Client: Which surface of the target does this minibinder cover?

Consultant: Mostly a helical face of a CGNR zinc finger domain-containing protein from Actinomadura, where glutamates border a hydrophobic patch. All structures and outcomes here are computed, not measured.

Client: The target sequence is: MAAAVALVNATTSTGGDDSADALRRLLRDNQFFWQEFDPRDAGDFRRWGRTLRPFFEMPGIEAAMALLNSLMLEIPMHPHLAEHEPHGLHMHYAPPSSGLPHRFRATTLMNLAELVVEHGLTRTGVCAADGCDRVYADTSRAGRRRFCSDACANRTNVAAFRARHRS

The starting binder is: MSELKKIAYKLVDELLELMKSKGYKVDKNKKVSYKPNKNKPKSKRIEAGIAMAFNILLKQIESDEVNSEYLKQYIKALEEFKEALK

Backbone model:
């Protein structure tokens, strides 16, 4: 989940860094086979970020479901069990022997689909702070996040307090 | 052509007219685009996401092999887009 949000923000949000070096760090920070990253694939990751962003902007559950289902039909998918360091046994969703960009696409798409199954759209969106276009996903138990960061949440709360107490 | 496809195409045509009235550009292949107005509130910038999603869904609707269950979902998605753009 964090990987999908990080990619969308790096590639589509104001101030995002989608350089090849930044994309490699993004994969490393999300424990996603970052040592296999080839800088020549940076364009594939940028295109995927642009493709995913609309999910965070969907006006309702039917549109979000339709978008995710359409993407699942368009990209090759082959769910299978795999065993890799450091996590041992886990699910892969791309066909065996897929390159890193496609493994990332399949995994992030399925992570978004699973979040929708569990919580609908209550855990994802565009940051509620004025002037911010970053996206967020909240996998915490409480699930009340509306902001991309604590900084944006604090800025918004301070502004709202001042507006209510303006004389 | 199935009744569901007829319903979907009618809805696509209605939505395209609404989109034109809301500042979307529509090309001759019914592909839509939207350039955000930078002064627009962020909650109103969903138009770019709707444009990209619409193009994806229309491609699926136009497929000769579209599954009827998915087609029902696409129709519901188009209604949500229409409501959101009112």
């Amino acid at each position: 989940m964090a990987a999908a949000v990080a990619l969308v923000n790096a590639t589509t949000s104001t101030g995002g860094d989608d350089s090849a070096d930044a994309l490699r760090r993004l994969l490393r920070d999300n424990q996603f086979f970052w040592q296999e990253f080839d800088p020549r694939d940076a364009g594939d990751f940028r295109r995927w970020g642009r493709t995913l962003r609309p999910f965070f902007e969907m006006p309702g559950i039917e549109a979000a479901m339709a978008l995710l289902n359409s993407l699942m039909l368009e990209i090759p998918m082959h769910p299978h069990l795999a065993e890799h360091e450091p996590h041992g046994l886990h699910m892969h969703y791309a066909p065996p022997s897929s390159g890193l960009p496609h493994r990332f696409r399949a995994t992030t798409l399925m992570n978004l689909a699973e979040l929708v199954v569990e919580h609908g759209l209550t855990r994802t969106g565009v940051c509620a702070a004025d002037g911010c276009d970053r996206v967020y996903a909240d996998t915490s138990r409480a699930g009340r996040r509306r902001f991309c960061s604590d900084a944006c949440a604090n800025r918004t709360n301070v502004a709202a307090f001042r507006a209510r107490h303006r004389s | 052509m199935s009744e569901l496809k007829k319903i979907a195409y009618k809805l696509v045509d209605e939505l395209l007219e609404l989109m034109k009235s809301k500042g979307y550009k529509v090309d001759k292949n019914k592909k839509v685009s939207y350039k955000p107005n930078k002064n627009k509130p962020k909650s109103k910038r969903i138009e770019a996401g709707i444009a990209m999603a619409f193009n994806i869904l229309l491609k699926q609707i136009e497929s000769d092999e579209v599954n009827s269950e998915y087609l029902k979902q696409y129709i519901k998605a188009l209604e949500e887009f229409k409501e959101a753009l009112k």

What happens with p.Gly49Arg and p.Lys76Asn in the binder?

Consultant: Predicted affinity is far lower, with no reliable placement of the binder. Originally, Gly49's backbone hydrogen-bonds to target Glu57 and Lys76 rests against target Glu62. Arginine may not fit, but either change could be responsible.

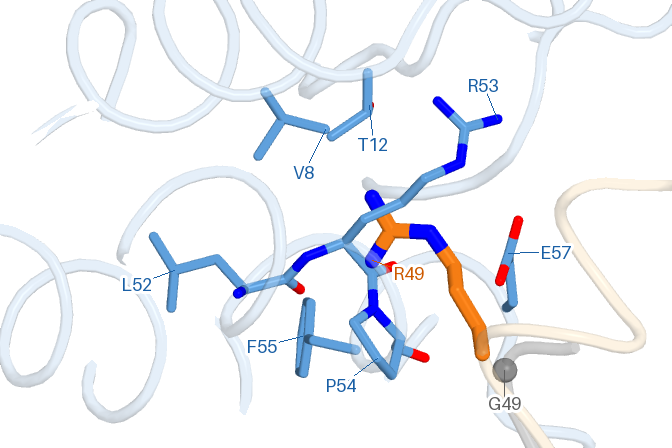
The p.Gly49Arg variant is overlaid on the earlier pose near target Arg53, Pro54 and Glu57, with the old residue gray, the new orange and the target blue. Only one of the repeated predictions is pictured each time, with dashes for its possible hydrogen bonds; the text counts only contacts that most of the models share.

Client: And p.Met52Lys with p.Leu57Ile?

Consultant: This design comes out ahead in the prediction and becomes the current lead. Position 52 still touches target Pro54, and 57 target Ala66. Binder Ala53 now reaches target Leu67, and Ser43 bonds to the backbone of target Cys132, suggesting a closer fit.

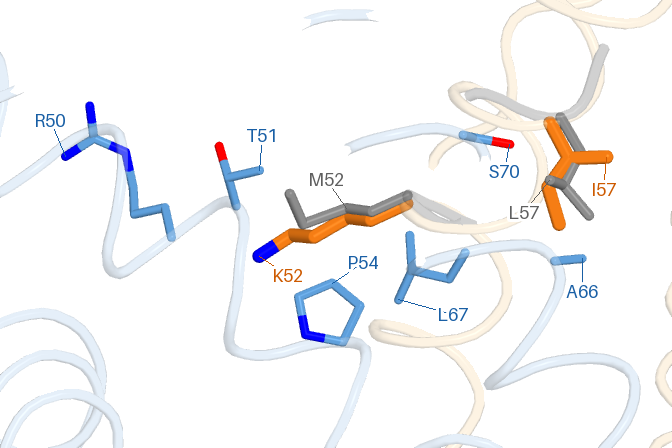
Changes p.Met52Lys and p.Leu57Ile appear with target Pro54, Ala66 and Leu67.

Client: What about p.Ile46Thr and p.Tyr74Trp?

Consultant: Predicted affinity is about the same, so neither is kept. Thr46 makes fuller contact with target Glu57, while Trp74 retains tyrosine's contacts and adds target Leu73. Losses elsewhere, including binder Ser43's bond, may offset this.

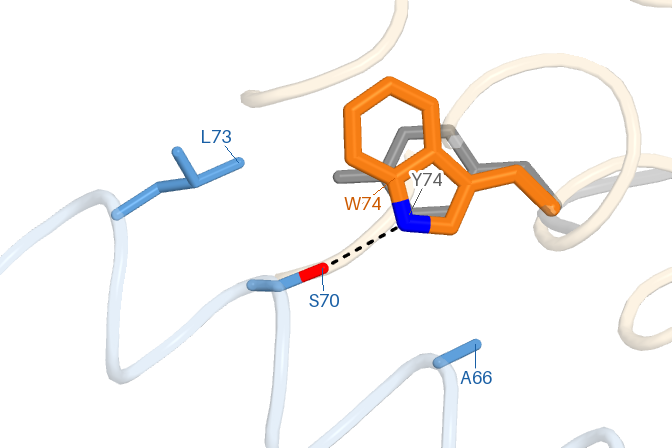
Change p.Tyr74Trp is shown beside target Ala66, Ser70 and Leu73.

Client: How do p.Gln60Ile and p.Ile61Val fare?

Consultant: The calculation strongly disfavors them. Gln60 lies against target Ser70 and Leu73, whereas isoleucine keeps only Ser70, perhaps lacking the reach. Position 61 has no persistent target contact either way, but could matter within the binder.

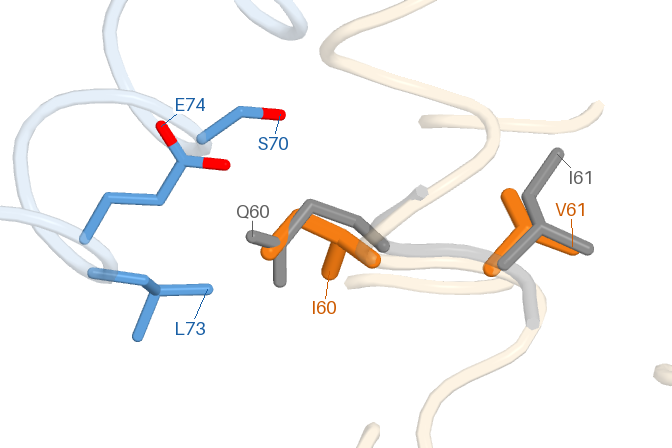
Changes p.Gln60Ile and p.Ile61Val appear with target Ser70, Leu73 and Glu74.

Client: And p.Ser43Thr with p.Ile57Lys?

Consultant: They are predicted to impair binding severely, leaving no dependable pose. In the current lead, Ser43 meets target Cys132 and Asp133, and Ile57 covers target Ala66. Burying a charge against that alanine is a plausible cost.

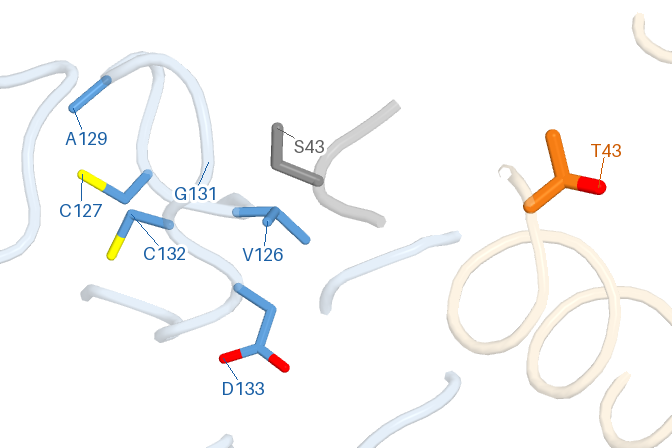
The p.Ser43Thr variant is overlaid on the earlier pose near target Cys132 and Asp133.

Client: What of p.Lys42Ser and p.Ile57Ala?

Consultant: Predicted affinity is much lower, and the placement is again uncertain. Shorter side chains could forfeit both Lys42's contact with target Asp133 and Ile57's with target Ala66.

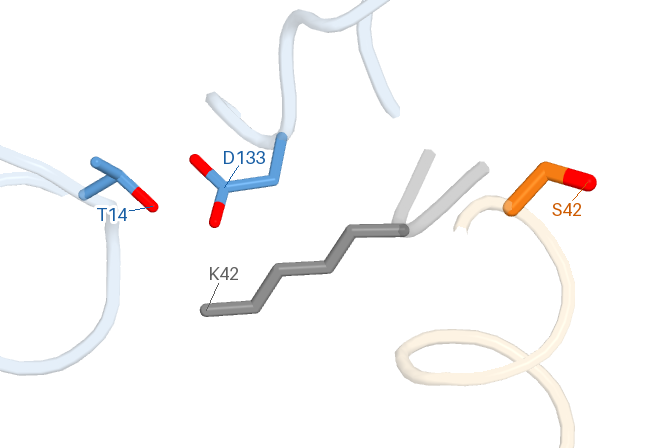
The p.Lys42Ser variant is overlaid on the earlier pose near target Thr14 and Asp133.

Client: How about p.Ile56Phe and p.Phe81Leu?

Consultant: The pair is computed to be unfavorable. Phe56 keeps target Leu67 and adds Ser70, but where Phe81 spans target Met58, Pro59 and Ala63, leucine reaches only Pro59. The binder shifts, possibly because its hydrophobic bulk is redistributed.

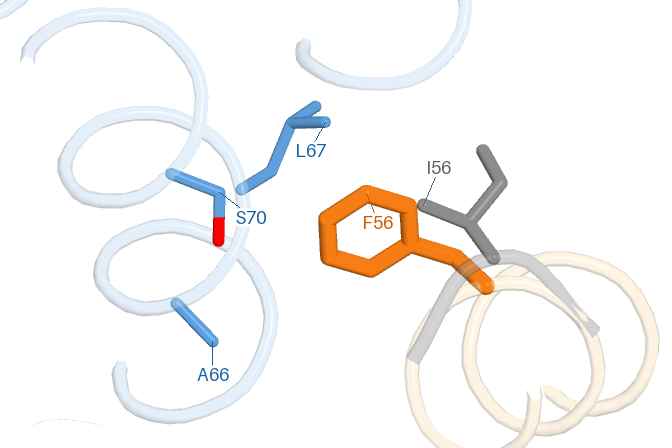
Change p.Ile56Phe appears near target Leu67 and Ser70, with the old binder overlaid on the new pose.

Client: Suppose p.Gln60Ile comes with p.Lys76Glu?

Consultant: That design falls far behind in the prediction. Position 60 trades target Leu73 for Glu74, a poor partner for isoleucine. Position 76 turns negative beside target Glu62, probably adding repulsion.

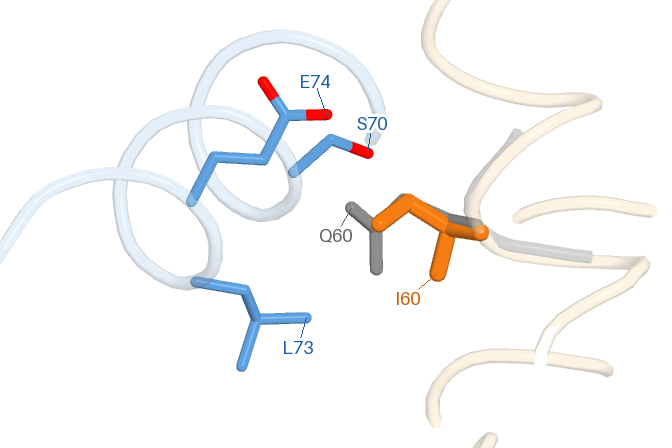
Change p.Gln60Ile is shown with target Ser70, Leu73 and Glu74.

Client: And p.Ala53Leu with p.Tyr74His?

Consultant: Predicted affinity is far lower. Leu53 exchanges target Met58 for Ala63 and Ala66, while binder Ile56 and Ile57 lose their hydrophobic contacts, suggesting crowding. His74 only grazes target Ala66 and lacks tyrosine's hydrogen bond to target Ser70.

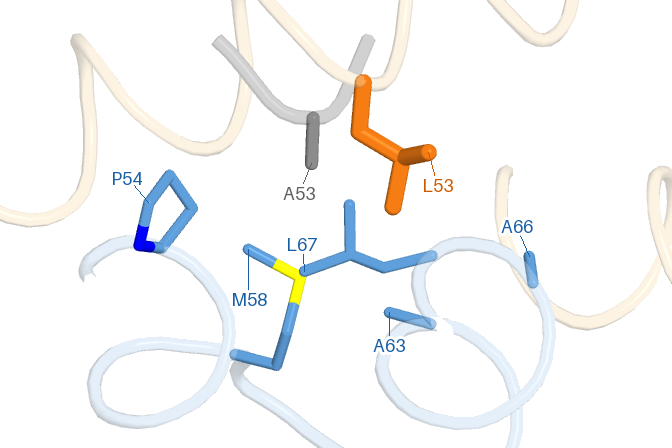
Change p.Ala53Leu appears among target Met58, Ala63, Ala66 and Leu67.

Client: What do p.Ala48Arg and p.Glu80Leu do?

Consultant: They are predicted to impair binding. Position 48 loses its faint contact with target Glu57. Glu80 hydrogen-bonds to the backbone of target Glu62 and Ala63, apparently capping the start of a helix. Leucine occupies that spot but cannot make those bonds.

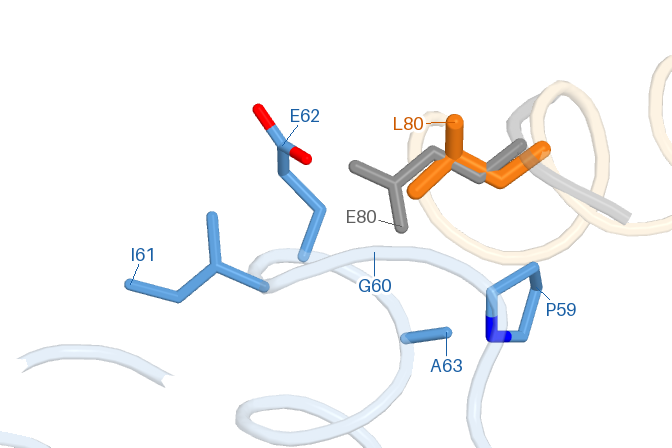
Change p.Glu80Leu is shown beside target Gly60, Glu62 and Ala63.

Client: And p.Tyr74Phe with p.Glu80Gln?

Consultant: The calculation favors this design, making it the current lead. Phe74 stays on target Ala66 without bonding to Ser70. Gln80 keeps the cap and, being a hydrogen-bond donor too, adds bonds to target Glu62 and the Gly60 backbone. Elsewhere, Ile57 reaches target Leu67 and Lys59 pairs with target Glu74. Neither change can be credited alone.

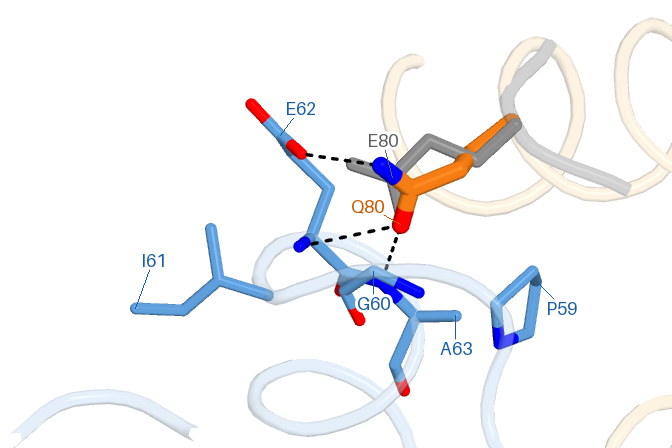
Change p.Glu80Gln appears with target Pro59, Gly60, Glu62 and Ala63.

Client: What about reverting with p.Ile57Leu and p.Gln80Glu?

Consultant: That is computed to be highly unfavorable. Leu57 keeps target Ala66 but loses Leu67, and Glu80 gives up glutamine's extra bonds. Binder Ala53 also loses target Leu67, suggesting looser central packing.

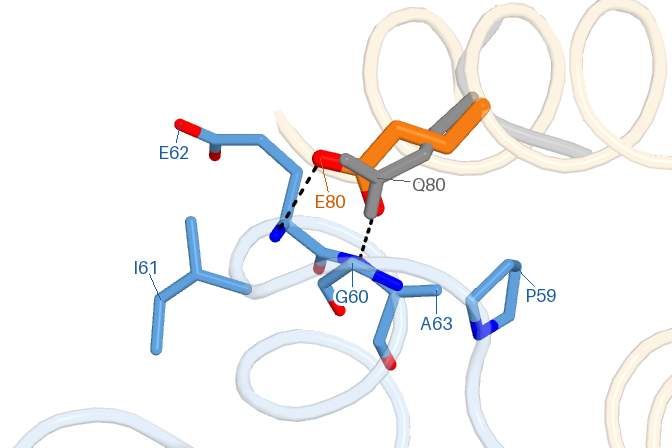
Change p.Gln80Glu is shown near target Gly60, Glu62 and Ala63.

Client: And p.Ser63Lys with p.Gln80Glu?

Consultant: Predicted affinity is higher, and both enter the current lead. Binder Ser63 has no lasting target contact, but lysine reaches from that loop to form a salt bridge with target Glu74. Glu80 again loses the extra bonds, which hints that Leu57 explains the previous setback, although Lys63 could be masking a cost.

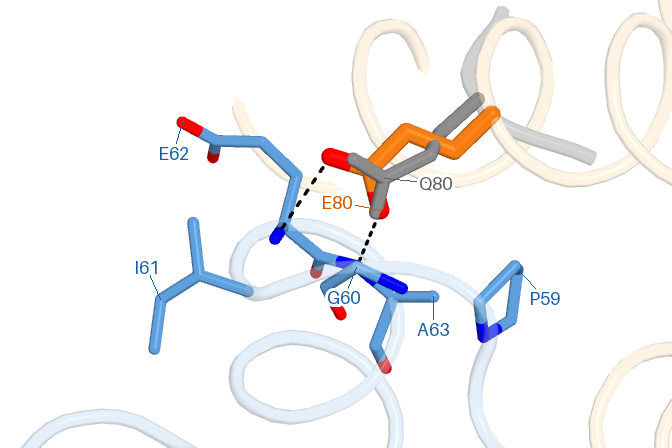
Change p.Gln80Glu appears beside target Pro59, Gly60, Glu62 and Ala63.

Client: How do p.Lys52Trp and p.Ala53Val fare?

Consultant: They come out far behind in the prediction. Trp52 adds target Thr51 to Pro54, and Val53 keeps target Met58 and Leu67, so local contacts don't explain it. Extra bulk may act at a distance, since binder Lys42 loses bonds to the backbone of target Ala129 and Cys132.

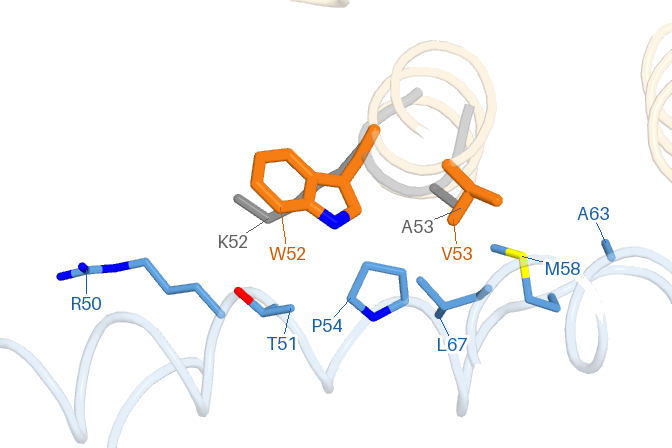
Changes p.Lys52Trp and p.Ala53Val appear with target Thr51, Pro54, Met58 and Leu67.

Client: What of p.Gly49Ser and p.Leu58Phe?

Consultant: They are computed to be roughly neutral, so the current lead stands. Where glycine only brushes the surface, Ser49 contacts target Pro54 and hydrogen-bonds to Glu57, but binder Lys38 and Ile50 lose contacts. Neither residue at 58 consistently touches the target.

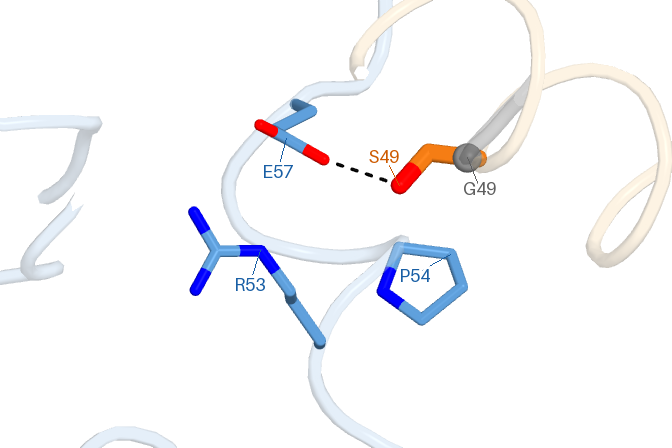
Change p.Gly49Ser is shown with target Arg53, Pro54 and Glu57.

Client: And p.Lys42Phe with p.Arg45Lys?

Consultant: The calculation disfavors them. Lys42 bonds to the backbone of target Cys127, Ala129 and Cys132, which a phenyl ring cannot do. Lys45 keeps the charge, yet loses arginine's salt bridge to target Asp133 and its bond to the backbone of target Thr12.

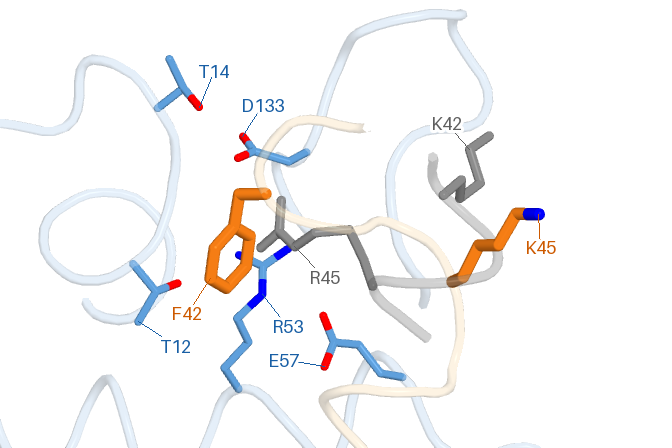
Changes p.Lys42Phe and p.Arg45Lys appear near target Thr12, Thr14 and Asp133, with the old binder overlaid on the new pose.

Client: Which design is best overall?

Consultant: The one carrying p.Met52Lys, p.Leu57Ile, p.Ser63Lys and p.Tyr74Phe. Its predicted affinity is far higher than the starting binder's, and its interface is confidently modelled.

Its sequence is: MSELKKIAYKLVDELLELMKSKGYKVDKNKKVSYKPNKNKPKSKRIEAGIAKAFNIILKQIEKDEVNSEYLKQFIKALEEFKEALK

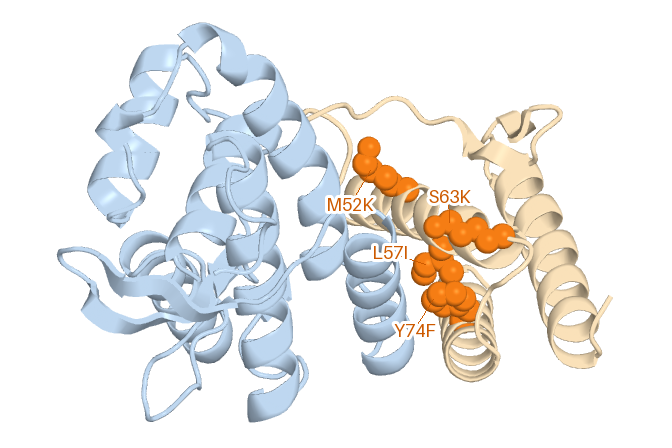
The final complex shows the target in pale blue, the binder in pale orange and side chains differing from the start as orange spheres.

Client: So what does this target want from a binder?

Consultant: The changes come in pairs, so individual preferences are inferred. The predictions favor a snug hydrophobic center, with small Ala53, branched Ile56 and Ile57, and aromatic Phe74 and Phe81 covering target Met58, Pro59, Ala63, Ala66 and Leu67.

Around it they favor polar partners: glutamate or glutamine at 80 to cap the target helix, Lys42 and Arg45 for the loop around target Asp133, and Lys59, Gln60 and Lys63 facing target Glu74.

They disfavor designs with arginine at binder position 49, added bulk at 53, a charged or tiny residue at 57, isoleucine at 60, an acid at 76, or leucine at 80 or 81.